# Fitting a helical minibinder to a KilA-N domain protein

The surface covered by the binder was a mostly helical patch on a bacterial KilA-N DNA-binding domain-containing protein. It combined a hydrophobic area rich in isoleucine and valine with a short loop and a polar border carrying several arginines.

Target sequence: MSPTANEKPPTSPSAPVLLPRIEGRILILRGHKVMIDADLAALYGVPTRRLNEQVKRNRDRFPGDFMFQLDAAEKAEVVANCDHLSKLKFSKTLPYAFTEHGAIQAANVLASPQAVEMGIYVVRAFVRLRELAGVHVLPAWL

Starting binder, 63 residues long: MKDEKNKKEYKKAFKKESKKELKKRYKSSKEWYEFLKKIYGENSENLEIVEVSIEALEELINR

Folding the sequences together gives this model.
Amino acid sequence: MSPTANEKPPTSPSAPVLLPRIEGRILILRGHKVMIDADLAALYGVPTRRLNEQVKRNRDRFPGDFMFQLDAAEKAEVVANCDHLSKLKFSKTLPYAFTEHGAIQAANVLASPQAVEMGIYVVRAFVRLRELAGVHVLPAWL
Amino acid sequence: MKDEKNKKEYKKAFKKESKKELKKRYKSSKEWYEFLKKIYGENSENLEIVEVSIEALEELINR
């Protein structure tokens, strides 16, 4: 059982694989399309704590239509319906949600090459979902 | 818009970084600006914010 000589490392990320995954991370909370701080931080290549520190340092740039904190009922619903966020049930904190503009602003305050690169895909995901709202296909939501 | 206040906060956040690191952030921010302009148009509020960060990085690089 020998591996063939033509095996290639395939691990380069690509936009066609990432965009559907990013779209799957966009939720509807309070009638807004949003991404939870843990998911956004992971995409931008920083710990959630670092994203939240930068937001706090720049709080005046994150008004309520850019970002809001979940209440306990919202957190419970997200944990119940999103398997990849189930670990949040053990956290004592309430996560933040970022709208499309909030996600853009998060990339701005991080200003890192990864945050900018992934920010392009995050914006494309939000835009695609906005365009699809005029048809009939929407991603699964809370 | 409070562009001068925001620019000061950007410069404060990155003032300890090397010129090499600042130039990488600048290049990425310019690409980000062109993307946002394509999506939201030249008069978008999203561009103003990125313009402020680009100006701050230019000033740090050229200090």

All structures and changes in binding described here were computed, and nothing was measured at the bench.

In the starting model, the binder's second helix laid Trp32, Phe35 and Leu36 across the hydrophobic area around target Ile104, Ile120 and Val123. The first helix approached target Arg61 and Asn108, and the third lay beside target His101. Each mutant was made from the best design so far, called the baseline, and compared with it. Edits always refer to the binder.

## The central patch and its borders

The first mutant, S28N, came out behind in the prediction. Binder Ser28, in the second helix, had rested against target Pro113 and Val116. A larger side chain may have crowded that spot, but the mutant could not be placed reliably on the target.

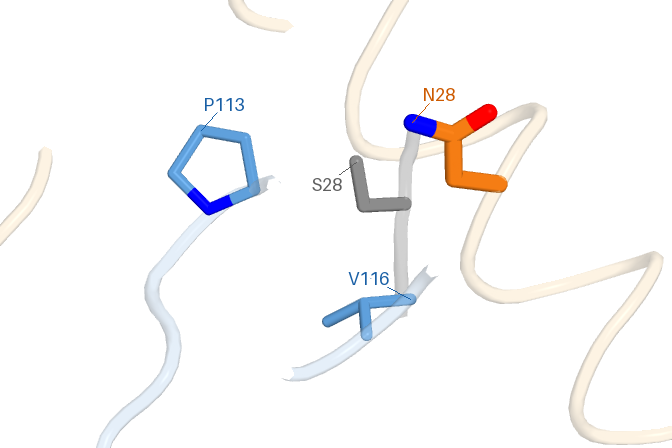
S28N near target Pro113 and Val116, with the old side chain in gray, the new one in orange and target residues in blue. Throughout, dashed lines are the polar contacts of just the one model drawn; the text counts only contacts that most of the models share.

With E9A, predicted affinity was lower. Binder Glu9, in the first helix, had no consistent partner on the target, and the mutant's binding position was uncertain, so the contacts offered no explanation.

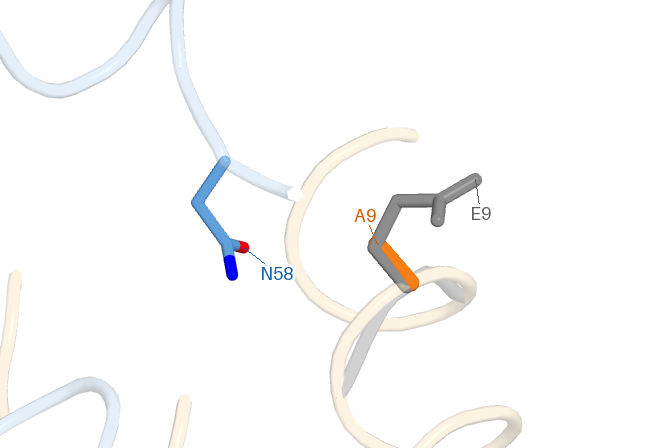
E9A, superimposed on the earlier design's pose, near target Asn58.

Y40L weakened the modelled interaction. From the loop after the second helix, binder Tyr40 had hydrogen-bonded to target Glu100 while lying against Ile104 and Val123. Leucine lacks both the ring and the hydroxyl, a plausible cause, although no dependable complex emerged to show its contacts.

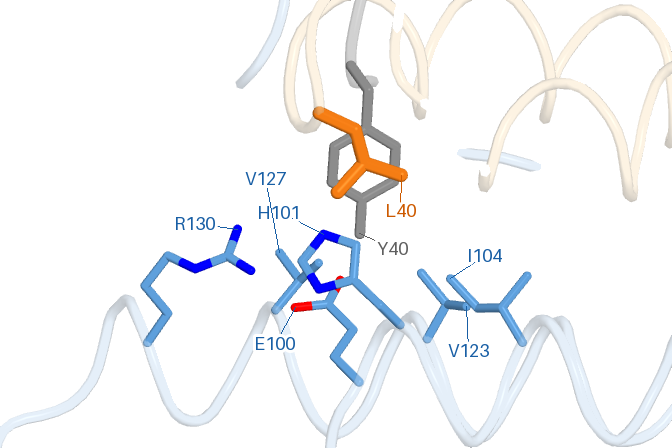
Y40L among target Glu100, Ile104, Val123 and Val127.

Computed binding went down with Y10L. Tyr10, in the binder's first helix, had formed a hydrogen bond to the backbone of target Asn108. A leucine side chain cannot supply that bond, and where this mutant sat remained unclear.

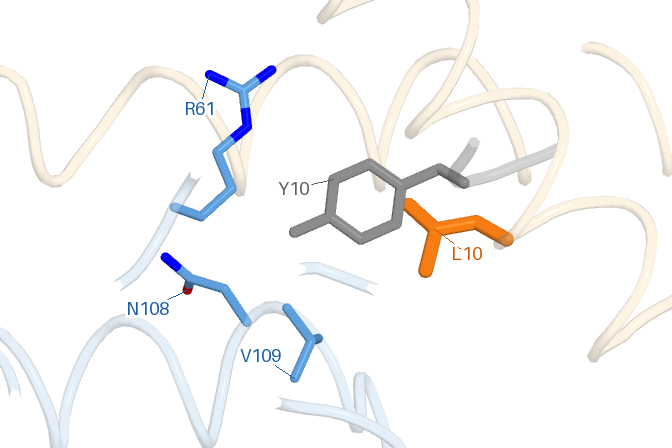
Y10L beside target Arg61, Asn108 and Val109.

R25Q was predicted to be harmful. Binder Arg25 had reached from the second helix to hydrogen-bond with the backbone of target Leu110 and Ala111. The shorter, neutral glutamine may have served less well, but its placement was too uncertain to tell.

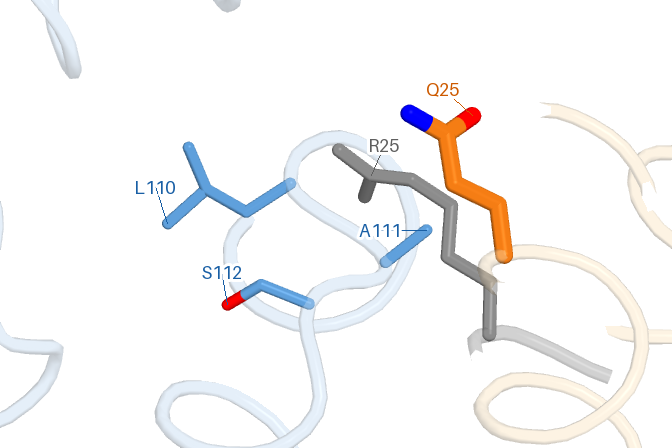
R25Q alongside target Leu110, Ala111 and Ser112.

L36K lowered predicted affinity. Leu36, in the binder's second helix, had touched target Ile104, and a charge would probably be costly in such nonpolar surroundings. The mutant had no well-defined bound arrangement, and the starting design remained the baseline.

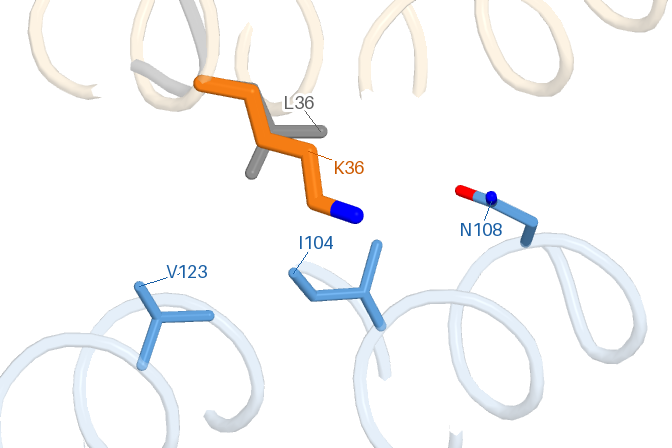
L36K, superimposed on the earlier design's pose, with target Ile104, Asn108 and Val123.

E9V left computed binding about the same. Where the glutamate had lacked a steady contact, valine grazed target Asn58. Target Asn108 also lost its hydrogen bond with binder Trp32 and gained one with binder Ser53, perhaps an even exchange. The edit was not kept.

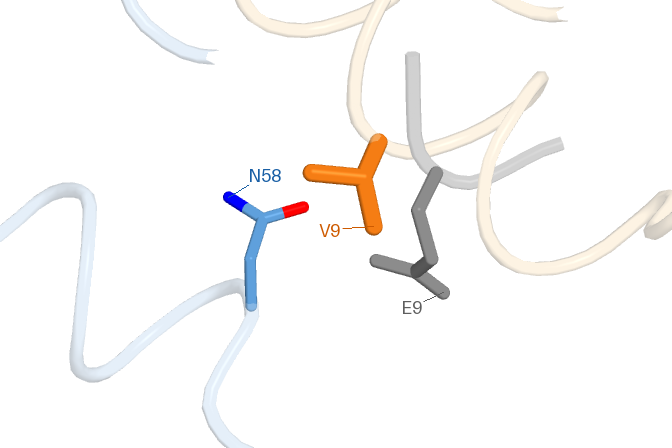
E9V next to target Asn58.

F35Q made the modelled interaction far stronger and entered the baseline. In the second helix, binder Phe35 had covered target Ile120, Val123 and Arg124, whereas glutamine touched only Ile120. The whole binder shifted: its Ser28 moved from target Pro113 and Val116 to Ala111, its Arg25 traded a backbone hydrogen bond at target Ala111 for one at Val109, and its Glu9 approached the like-charged target Asp60. Local contacts alone did not explain the gain. Removing the bulky ring may have let the helices settle into a better overall fit.

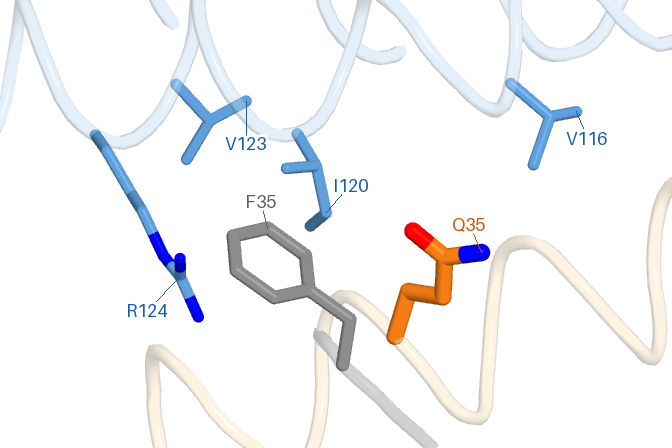
F35Q facing target Val116, Ile120, Val123 and Arg124.

## The first helix and target Arg61

Y10F fell behind the new baseline in the prediction. Binder Tyr10 now lay against target Arg61, and phenylalanine did likewise. Elsewhere, binder Ser29 lost its hydrogen bond to target Asn108, suggesting that removing the hydroxyl had an indirect cost.

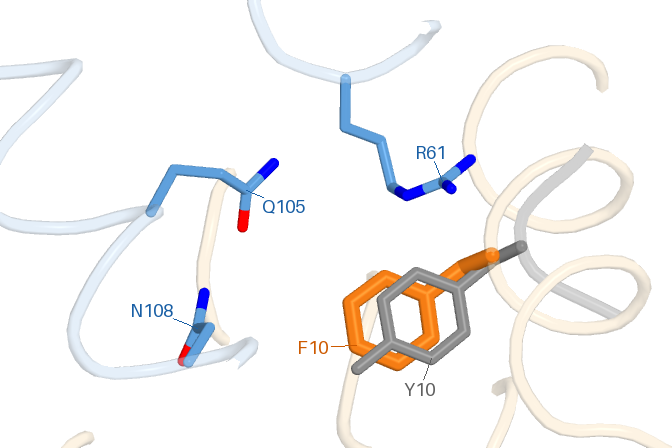
Y10F with target Arg61, Gln105 and Asn108.

Predicted affinity was higher with Y10T, which was carried forward. Threonine kept the contact with target Arg61 and added a hydrogen bond to it. Binder Ser53 also bonded to that arginine, and binder Glu9 settled against target Asp60. The smaller side chain may have allowed a closer fit along this edge.

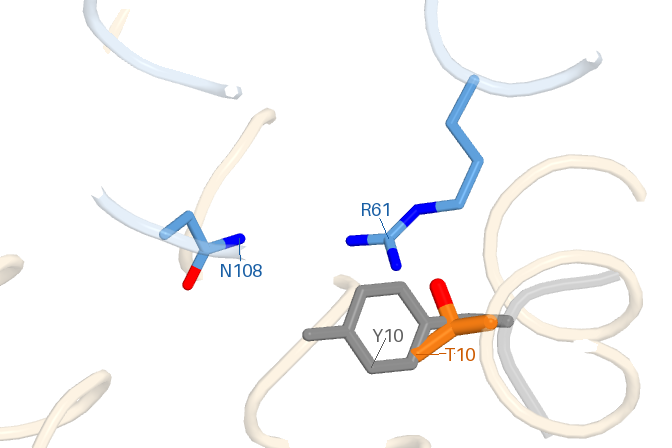
Y10T near target Arg61 and Asn108.

## Target Asn108 and the adjoining loop

S29N reduced computed binding. Binder Ser29, in the second helix, had hydrogen-bonded to target Asn108. Asparagine preserved that link and also bonded to the same residue's backbone, while binder Ser28 bonded to the backbone of target Ala111. However, binder Phe14 left target Asn58, and binder Ser53 lost its bond to target Arg61. The local gains apparently came at the expense of the wider fit.

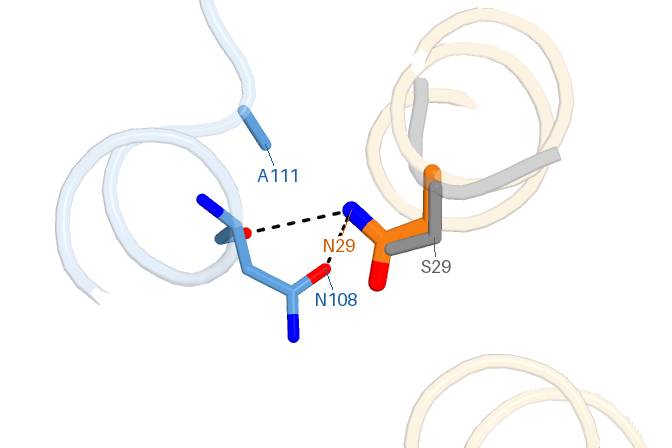
S29N beside target Asn108 and Ala111.

S28N, tried on the current baseline, came out far behind in the prediction. Serine had simply touched target Ala111, whereas asparagine also bonded to its backbone and reached Ser112 and Pro113. Binder Ile49 gained a backbone hydrogen bond to target Asn108 but left His101. Binder Ser29 lost its bond to target Asn108, and binder Phe14 its contact with target Asn58. Extra bulk against the loop may have levered the binder out of position.

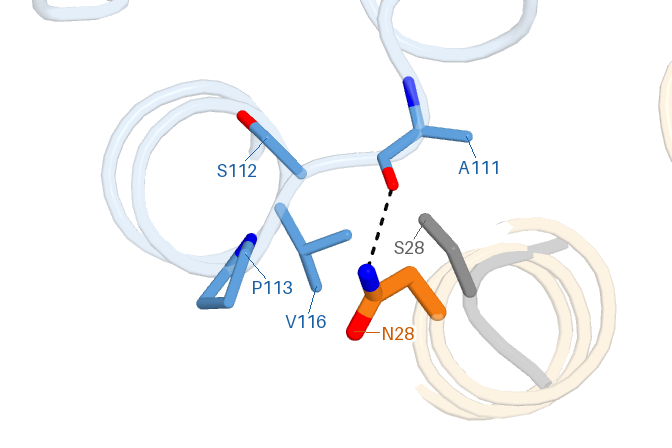
S28N with target Ala111, Ser112, Pro113 and Val116.

## Around target Glu100 and His101

N46Q was predicted to be helpful and joined the baseline. In the third helix, binder Asn46 had hydrogen-bonded to target His101 and touched Ile104. Glutamine, longer by one methylene group, lay against both and reached target Glu100 with a hydrogen bond. Binder Glu45 took over bonding to target His101, although binder Gln35 lost touch with target Ile120. The extra reach probably suited this polar border.

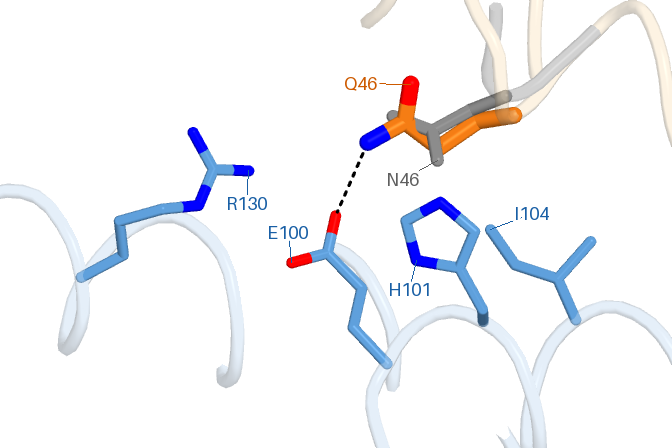
N46Q among target Glu100, His101, Ile104 and Arg130.

With Y40K, the modelled interaction became much weaker. Lysine replaced the tyrosine's hydrogen bond to target Glu100 with a salt bridge, but gave up the ring's contacts with target Ile104, Val123 and Val127 and approached the positive Arg130. Among other rearrangements, binder Ser29 lost its bond to target Asn108. Together with Y40L, this suggested that the site favored a broad nonpolar surface and a polar tip in one side chain.

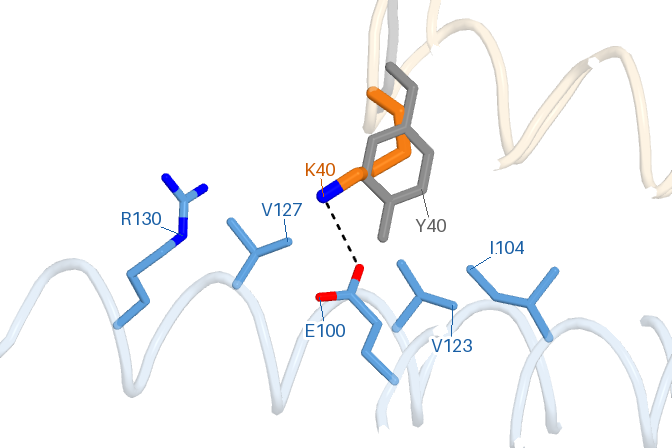
Y40K with target Glu100, Ile104, Val123, Val127 and Arg130.

## The arginine edge and the Ala111 loop

T10V was predicted to be harmless but offered no clear gain, so threonine stayed. Valine has a similar shape and still lay against target Arg61, though without the hydrogen bond. The bond from binder Gln46 to target Glu100 also disappeared, so neither seemed essential. Given the leucine and phenylalanine results, a compact, beta-branched shape was the likelier advantage at position 10.

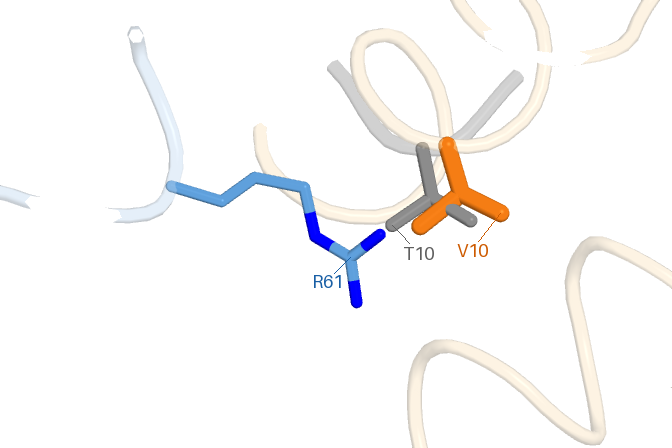
T10V next to target Arg61.

A13E sent computed binding sharply down. Binder Ala13, in the first helix, had hydrogen-bonded through its backbone to target Arg57. Glutamate only brushed target Asn58, while binder Thr10 parted from target Arg61 and binder Glu17 no longer lay against target Arg57. Despite the nearby positive charges, this position seemed to need a small side chain.

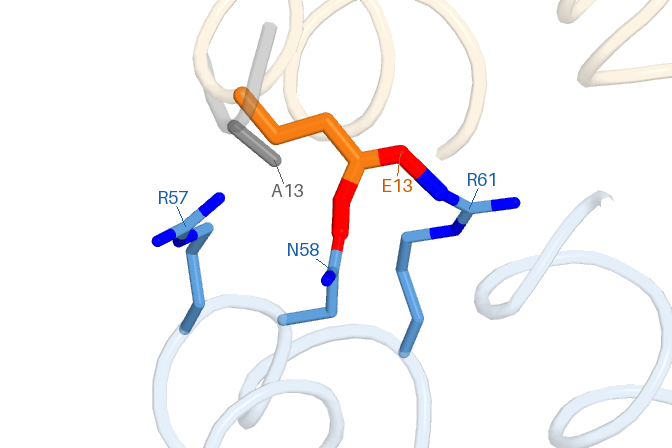
A13E near target Arg57, Asn58 and Arg61.

S28N, now on the baseline containing Gln46, gave lower predicted affinity. Asparagine again extended serine's contact with target Ala111 to Ser112 and Pro113 and bonded to the Ala111 backbone. Binder Gln35 regained target Ile120 as binder Ile39 lost it, and binder Glu17 lost its packing against target Arg57. The bond between binder Ser29 and target Asn108 broke once more, supporting the idea that bulk here disturbed the surrounding fit.

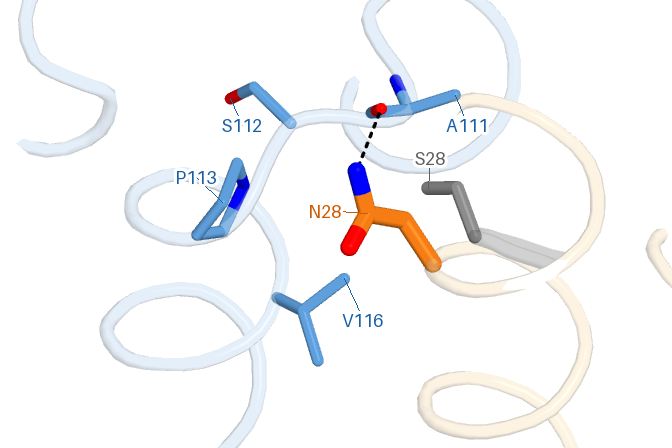
S28N alongside target Ala111, Ser112, Pro113 and Val116.

E17D came out about level in the prediction and was not adopted. Binder Glu17, in the loop after the first helix, had both lain against target Arg57 and formed a salt bridge with it. The shorter aspartate retained only the salt bridge, suggesting that the extra packing mattered little.

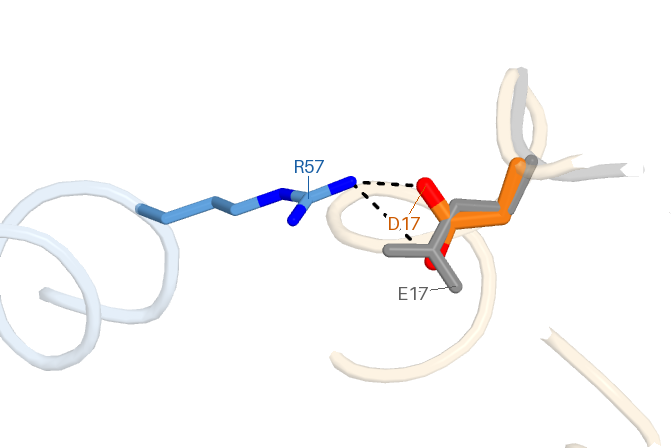
E17D beside target Arg57.

## The whole interface

The best design carried Y10T + F35Q + N46Q. Its predicted affinity was far higher than that of the starting binder, and its interface was modelled with confidence.

Final sequence: MKDEKNKKETKKAFKKESKKELKKRYKSSKEWYEQLKKIYGENSEQLEIVEVSIEALEELINR

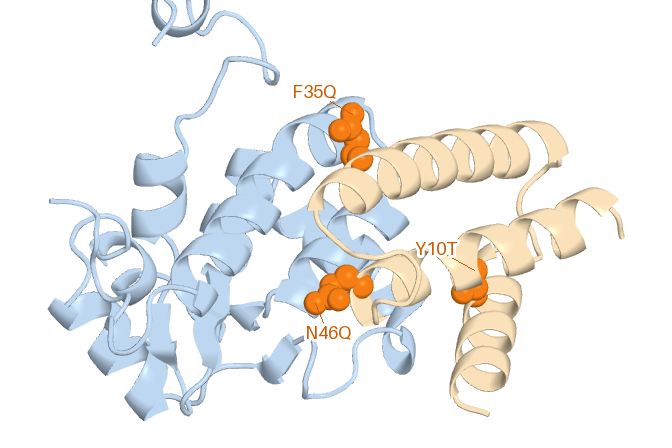
The final complex, with the target in pale blue, the binder in pale orange and side chains that differ from the start as orange spheres.

The predictions favored a binder that covered the hydrophobic patch around target Ile104, Ile120 and Val123 with its Trp32, Leu36, Ile39, Tyr40 and Ile49. Trp32 made extensive contacts but was never edited, so its importance was inferred from structure alone. Tyrosine was preferred at binder position 40, where it also reached target Glu100, while position 35 did much better with glutamine than with phenylalanine.

Around that center, the predictions favored threonine or valine at binder position 10 against target Arg61, and glutamine at 46 beside target His101. Facing target Arg57, alanine suited binder position 13 and either acidic residue served at 17. Serine was preferred at binder positions 28 and 29, next to target Ala111 and Asn108, and arginine at 25.

The choices to avoid, according to the predictions, were lysine on the hydrophobic patch and larger side chains at binder positions 13, 28 and 29. On this surface, a new hydrogen bond or salt bridge often failed to make up for the fit lost elsewhere.